Designing an antibody against a copper ion-binding protein

The target is COP-associated protein, a copper ion-binding protein from Actinomycetota: MSTTTATVTGMTCGCCVNKVRDKVGALPGVTDVAVDLDSGTVTVDGAPVERQALADAVAAAGFALAD

The starting antibody Fv, numbered sequentially along each chain, is: VH: EVQLQESGAELVRPGTSVKMSCKAAGYTFISRALGWVKQRPGHGLEWIGDIRRRTRFINYNEKFKGKATLTADTSSSTAYMQLSSLTSEDSALYYCARITRGDTISFDYWGQGTLVTVSA VL: DIVMTQSPASLSASVGETVTITCRASENVDNFLTWYQQKQGKSPQLLVYNANNLGEGVPSRFSGSGSGTQFSLKINSLQPEDFGSYYCQHDYSPPLTFGTGTKLEIK

Here is the predicted structure of the unmutated complex.
């Protein structure tokens, strides 16, 4: 069980939250995905997630990691 | 205590521009996003846009692109909105408001509003 | 744009009564629905976010419910300070839009 935190740019409203939860939540071992629209912070709980896999899922949702 | 202090009322002529300010206190300004809302009698409330501080993302309502420009100055903890090419339709009360944390765009603290009156 | 329609547009009620205000979205907004209170001559104040979560410091006599396209704000045991206007707002997709408003007058 671990927590991974990343900053995502370009999320405007609730539909963006849904897309991010859908794509990131589908990664193997992920149990929870939390989005803070104010800061752009995405918090991922569950099995460890590699940075590149997270980046790819965020890109599939239509957004980008901001470092 | 969180405070958003907006600049004073403006009486301006059509075709000019106005720049209003929203000074934040009681929280770390750079850490929180601010939005702007227009209120006119008979037209209710309209979202203009918001400025996200951490991601440096500015989100405009398409209806206000070209009309409104959002900026912020971290050193003075102040957000700004400039309205250009003013018409009588721009006469309104304009609020700045802080976006809540979490997965929603809700406004948890509001300024007192800046009244703009565009008069020929 | 998603149109948010509130009903009733105005109502009068007595202190101690329970009232319900409704908000209908023209399209699904899931639970991305917020309620505000605006007292006469004041700025709006957050009441409810994500359809049913009370804002900080909001009395428990306020409650929100609904999802999708139909939402309600319920005020139990009205108090004199509850009169004013109430607005719903969605943030499901751009542009964010506000409801048409409900004016609550205390008899």
């Amino acid at each position: 069980m671990s927590t991974t935190t990343a900053t995502v740019t370009g999320m405007t409203c609730g539909c963006c939250v849904n897309k991010v939860r859908d794509k990131v939540g589908a990664l193997p071992g992920v149990t929870d995905v939390a989005v803070d629209l104010d800061s752009g912070t995405v918090t991922v709980d569950g099995a460890p997630v590699e940075r590149q896999a997270l980046a790819d899922a965020v890109a599939a949702a239509g957004f980008a990691l901001a470092d | 205590e969180v405070q958003l202090q907006e600049s004073g009322a403006e009486l301006v002529r059509p075709g000019t521009s106005v720049k209003m300010s929203c000074k934040a206190a009681g929280y770390t300004f750079i850490s929180r996003a601010l939005g702007w809302v227009k209120q006119r009698p008979g037209h209710g409330l309209e979202w203009i846009g918001d400025i996200r501080r951490r991601t440096r993302f500015i989100n405009y309502n398409e209806k206000f692109k070209g009309k409104a420009t959002l900026t912020a100055d971290t050193s003075s903890s102040t957000a700004y909105m400039q309205l250009s090419s003013l018409t009588s339709e721009d006469s309104a009360l304009y609020y700045c408001a802080r976006i809540t944390r979490g997965d929603t765009i809700s406004f948890d603290y509001w300024g007192q509003g800046t009244l703009v009156t565009v008069s020929a | 744009d998603i149109v948010m329609t509130q009903s009733p547009a105005s109502l009068s009620a007595s202190v101690g009564e329970t009232v319900t205000i409704t908000c209908r979205a023209s399209e699904n907004v899931d639970n991305f629905l917020t309620w505000y209170q605006q007292k006469q001559g004041k700025s709006p104040q957050l009441l409810v976010y994500n359809a049913n979560n009370l804002g900080e410091g909001v009395p428990s006599r306020f409650s929100g419910s609904g999802s999708g396209t139909q939402f309600s704000l319920k005020i139990n045991s009205l108090q004199p300070e509850d009169f004013g206007s109430y607005y719903c707002q969605h943030d499901y997709s751009p542009p964010l839009t506000f409801g048409t408003g409900t004016k609550l007058e205390i008899k």

Every structure here is predicted, and every outcome is computed from those structures rather than measured.

The first design pairs heavy-chain T100I with light-chain S93E and ranks better than the start. Before and after, heavy-chain position 100 in CDR-H3 only grazes target D38, and light-chain position 93 in CDR-L3 only grazes target C13 and C15. The contacts don't explain the gain, but this becomes the current lead.

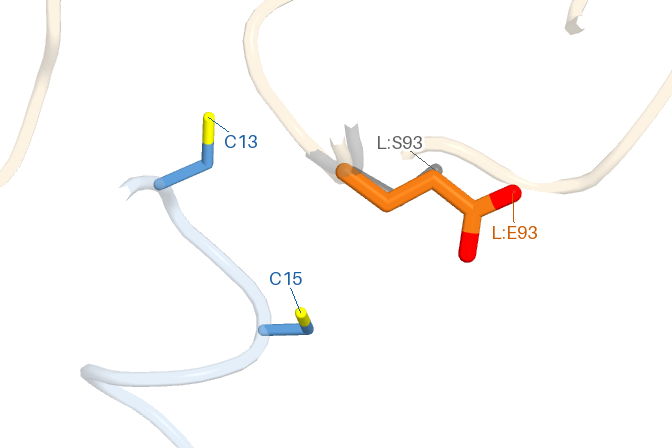
Light-chain S93E near target C13 and C15, with the old side chain gray, the new one orange and target residues blue. Dashes in these pictures mark polar contacts in a single prediction; some don't hold up in repeat predictions, and the text doesn't count them.

Heavy-chain R54K/I99M ranks about the same as the current lead. In CDR-H2, lysine stays against target S39 but gives up arginine's hydrogen bonds to target T7 and T41. The methionine settles against target L37 and D38, while heavy-chain I105 loses its contact with L37. Gains and losses may cancel, and neither mutation is kept.

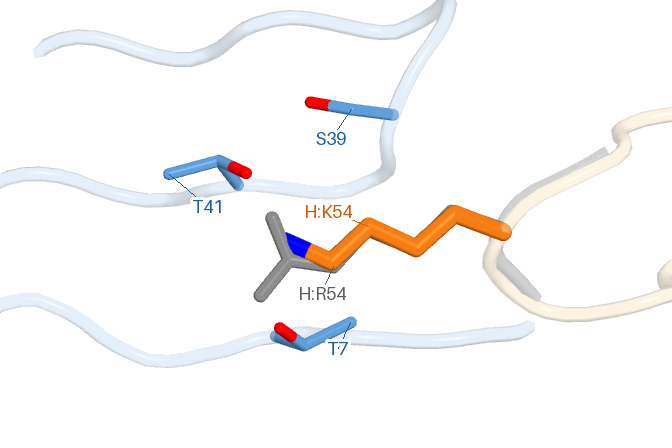
Heavy-chain R54K with target T7, S39 and T41.

Heavy-chain F57W/R101V is computed to be strongly unfavorable. In CDR-H2, phenylalanine lay against target G10 and T12, whereas the larger tryptophan keeps only G10. Valine, like the arginine before it, hardly reaches target D36 and D38, but it removes a positive charge near those acids. Either change could be responsible.

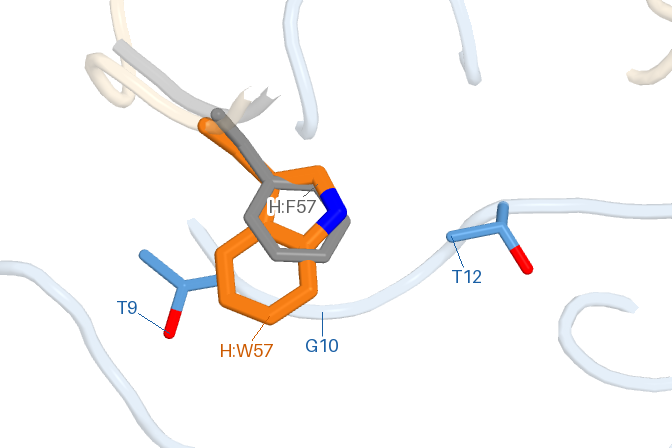
Heavy-chain F57W with target T9, G10 and T12.

Combining heavy-chain I105Q with light-chain F32L ranks far worse, and the complex can no longer be placed with confidence. In the current lead, the isoleucine rests on target L37 and the CDR-L1 phenylalanine covers target G14. A polar amide plausibly suits the greasy leucine less well, and a branched side chain may cover a glycine less snugly than a flat ring.

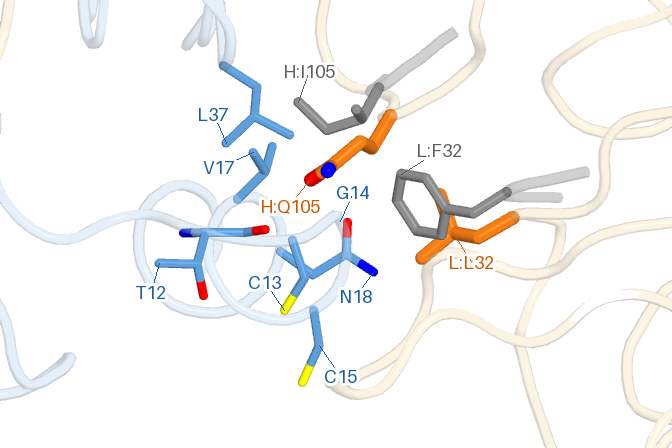
Light-chain F32L and heavy-chain I105Q with target residues including G14, N18 and L37.

Heavy-chain R54K/R101K with light-chain F32Y ranks better. The tyrosine keeps a ring over target G14, now also lies against target N18, and hydrogen bonds to N18 and the G14 backbone. Heavy-chain K101 forms salt bridges with target D36 and D38, which arginine scarcely reached. Heavy-chain K54 again keeps only target S39. The new polar contacts are the likeliest explanation, though no mutation is isolated, and all three pass into the current lead.

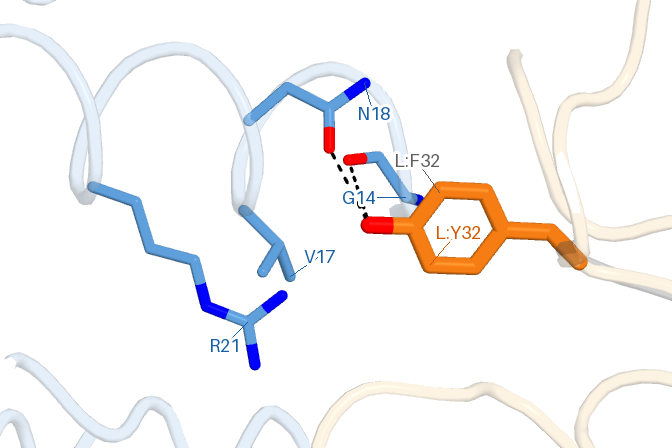
Light-chain F32Y with target G14, V17, N18 and R21.

With heavy-chain I100G and light-chain Y92T, the design ranks much worse and yields no reliable binding pose. The tyrosine had rested on target C15 while its backbone hydrogen bonded to target G14 and C15. Threonine offers much less surface there. The isoleucine made little contact, but glycine could loosen CDR-H3.

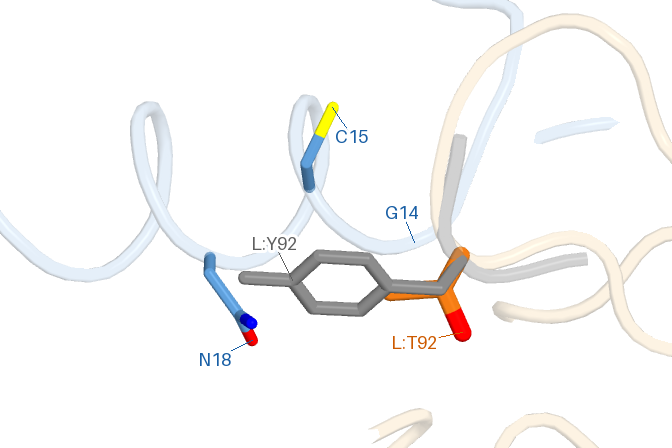
Light-chain Y92T with target G14, C15 and N18.

Heavy-chain R52K/D103L plus light-chain D30T is computed to be highly unfavorable, leaving the docking uncertain. In the current lead, heavy-chain R52 hydrogen bonds to the backbone of target M11, T12 and L37, a spread that lysine's single amino group would struggle to match. Heavy-chain D103 forms a salt bridge with target R21, which leucine cannot do, and light-chain D30 hydrogen bonds to target N18. Any of these changes could be costly.

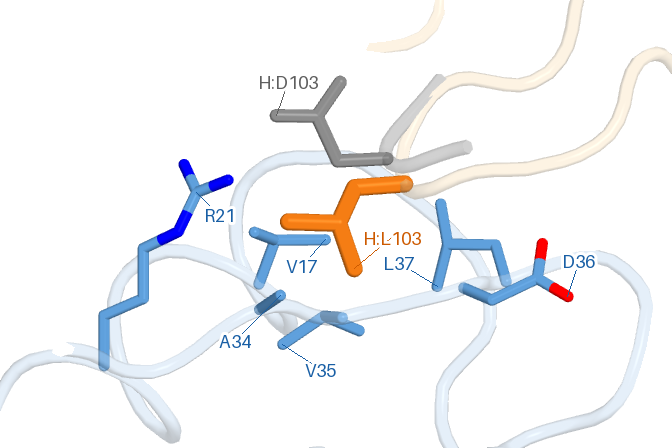
Heavy-chain D103L, laid onto the earlier design's pose, with target residues including V17, R21 and V35.

Heavy-chain R32K with light-chain P94L ranks far worse, with no trustworthy model of the complex. The CDR-H1 arginine had lain against target D38 and formed a salt bridge with it, and the proline had sat on target C13. Lysine keeps the charge but changes its shape and reach, while leucine may relax a CDR-L3 bend that proline held.

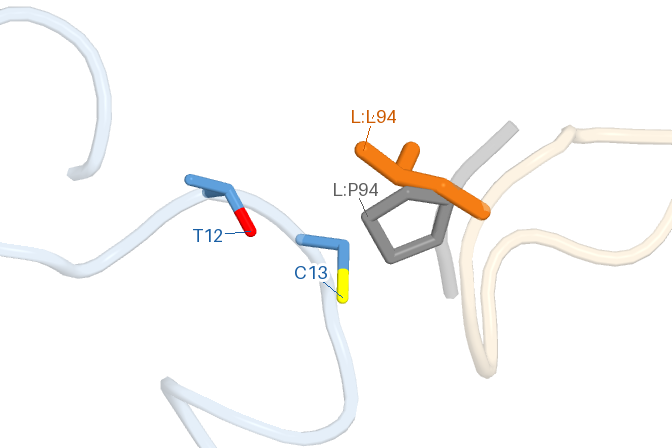
Light-chain P94L with target T12 and C13.

For heavy-chain S31K/R32Y/T104I, the computed effect is very unfavorable. Tyrosine gives up the salt bridge to target D38, and the neighboring lysine stays too peripheral to replace it. Heavy-chain position 104 only brushes target L37 with either side chain, and heavy-chain T55 slips off target T9. Adding a positive charge nearby seems insufficient unless it meets the acid.

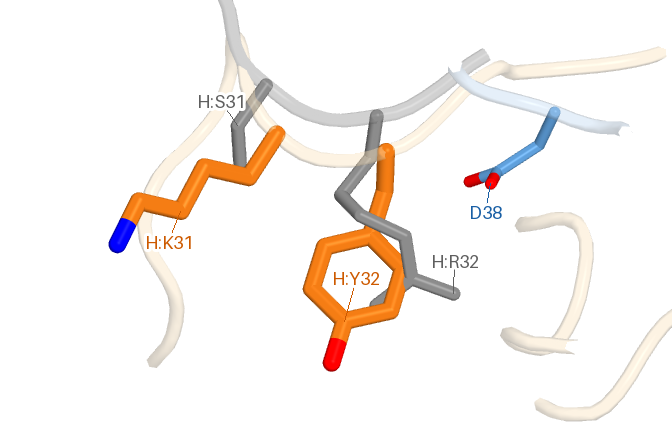
Heavy-chain R32Y and S31K with target D38.

Heavy-chain R32K/R52N/K54N ranks much worse, and the prediction cannot settle on a convincing pose. These positions had met the target loop at L37, D38 and S39, with heavy-chain R52 also reaching the backbone of target M11 and T12. Asparagine is probably too short to span those loops, and the design also loses positive charge near an acidic patch.

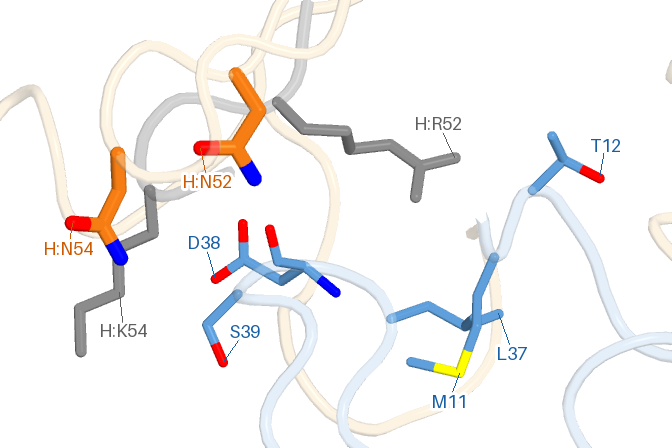
Heavy-chain R52N and K54N, laid onto the earlier design's pose, with target M11, T12, L37, D38 and S39.

Pairing heavy-chain R32Y with light-chain Y92L is computed to be strongly unfavorable. Leucine preserves the backbone hydrogen bonds to target G14 and C15 but not the ring's packing on C15. At target D38, both the heavy-chain R32 salt bridge and the heavy-chain A33 backbone hydrogen bond disappear. Heavy-chain K101 packs closer to D38, apparently without making up the difference.

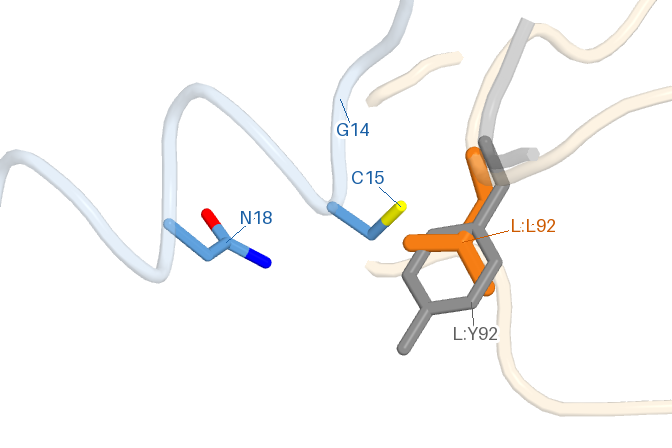
Light-chain Y92L with target G14, C15 and N18.

Heavy-chain F57Y with light-chain D91N ranks far worse. The tyrosine still covers target G10 and T12, and the asparagine keeps its backbone hydrogen bond to target G14. The losses appear elsewhere: heavy-chain R32 no longer packs against target D38, and hydrogen bonds vanish from heavy-chain A33 to D38 and from heavy-chain R52 to target M11. Even conservative mutations may shift how the antibody sits.

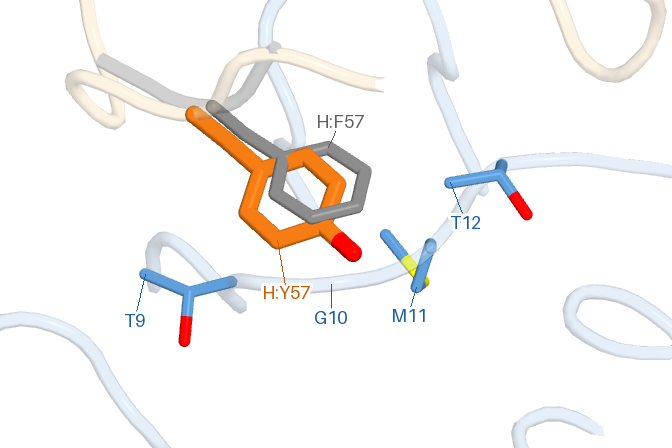
Heavy-chain F57Y with target T9, G10, M11 and T12.

Heavy-chain K101P together with light-chain D30E ranks worse. Proline cannot keep lysine's salt bridges to target D36 and D38. Glutamate preserves the hydrogen bond to target N18, although light-chain Y32 stops packing against that residue. The lost charge pairing is a plausible cause, but the longer acid may contribute.

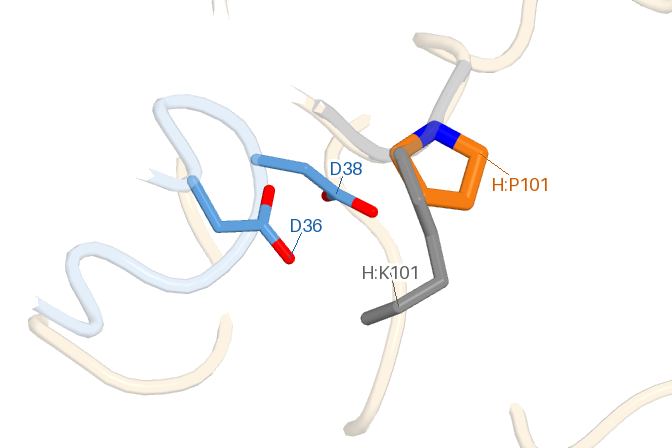
Heavy-chain K101P with target D36 and D38.

The combination of heavy-chain A33I and light-chain E93T is computed to be very unfavorable. Isoleucine retains alanine's packing and backbone hydrogen bond with target D38, and threonine gains contact with target C15. However, heavy-chain R52, K54 and T55 lose contacts with target T12, S39 and T9, respectively. Extra bulk beside D38 may push CDR-H2 away.

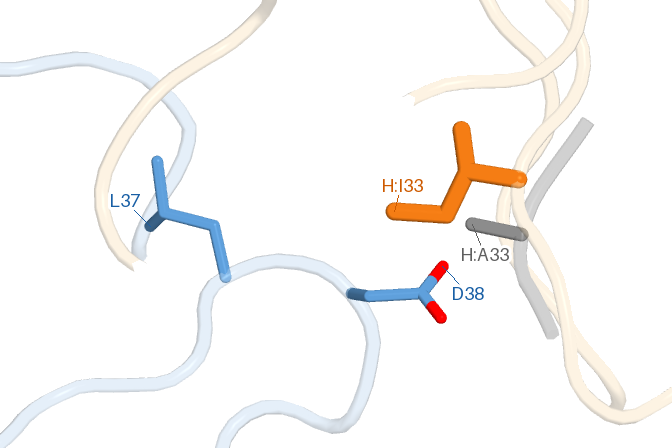
Heavy-chain A33I with target L37 and D38.

Heavy-chain A33G/F57G ranks better and becomes the current lead. Heavy-chain G33 keeps the backbone hydrogen bond to target D38, which needs no side chain, while G57 gives up the ring's contacts with target G10 and T12. Heavy-chain R52 now packs against T12 and D38, though it loses its hydrogen bond to target L37. Trimming its neighbors may let this arginine settle closer, which would fit the poor showing of designs with larger residues at either position.

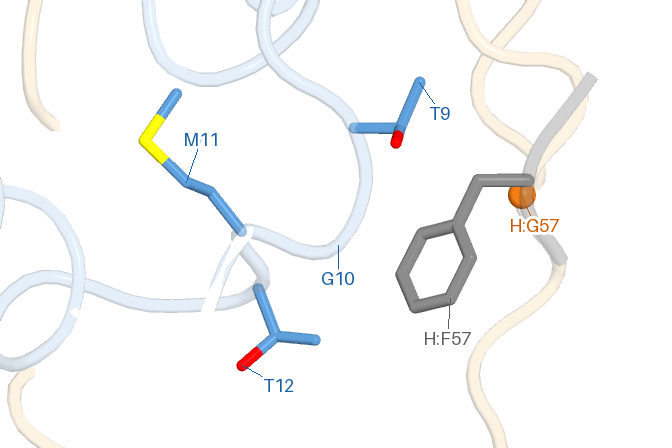
Heavy-chain F57G with target T9, G10, M11 and T12.

This last design is the best overall, ranking far better than the start with a confidently predicted interface. It carries heavy-chain A33G/R54K/F57G/T100I/R101K and light-chain F32Y/S93E.

Its sequence is: VH: EVQLQESGAELVRPGTSVKMSCKAAGYTFISRGLGWVKQRPGHGLEWIGDIRRKTRGINYNEKFKGKATLTADTSSSTAYMQLSSLTSEDSALYYCARIIKGDTISFDYWGQGTLVTVSA VL: DIVMTQSPASLSASVGETVTITCRASENVDNYLTWYQQKQGKSPQLLVYNANNLGEGVPSRFSGSGSGTQFSLKINSLQPEDFGSYYCQHDYEPPLTFGTGTKLEIK

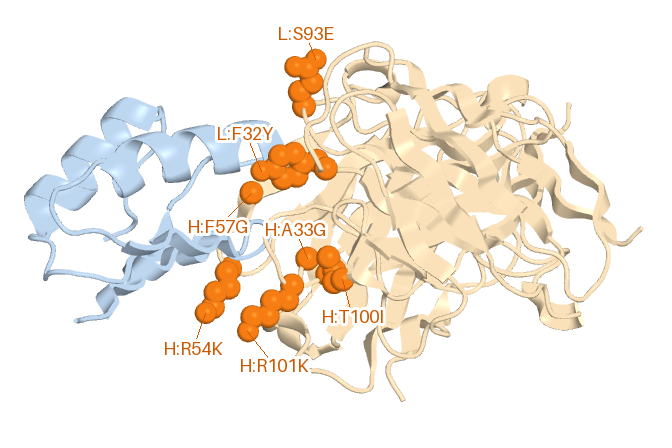
The final complex, with the target pale blue, the binder pale orange and side chains that differ from the start as orange spheres.

The predictions favor a heavy chain with R52 bridging the target's M11–T12 loop and D38, glycines at 33 and 57, acidic D103 facing target R21, and hydrophobic I105 on target L37. Backbone hydrogen bonds from heavy-chain G33, G102 and D103 line the target's V35–D38 stretch. Heavy-chain R32 and K101 also look worth keeping near the target's acids, although their salt bridges are not evident in the final model.

On the light chain, the predictions favor Y32 and D30 hydrogen bonding to target N18, the D91 backbone meeting target G14, a ring at 92 against target C15, and P94 against target C13. They disfavor added bulk at heavy-chain 33 or 57, replacing heavy-chain R32 or R52 even with lysine, and removing those light-chain rings. Because the mutations always came in groups, each of these preferences remains an inference.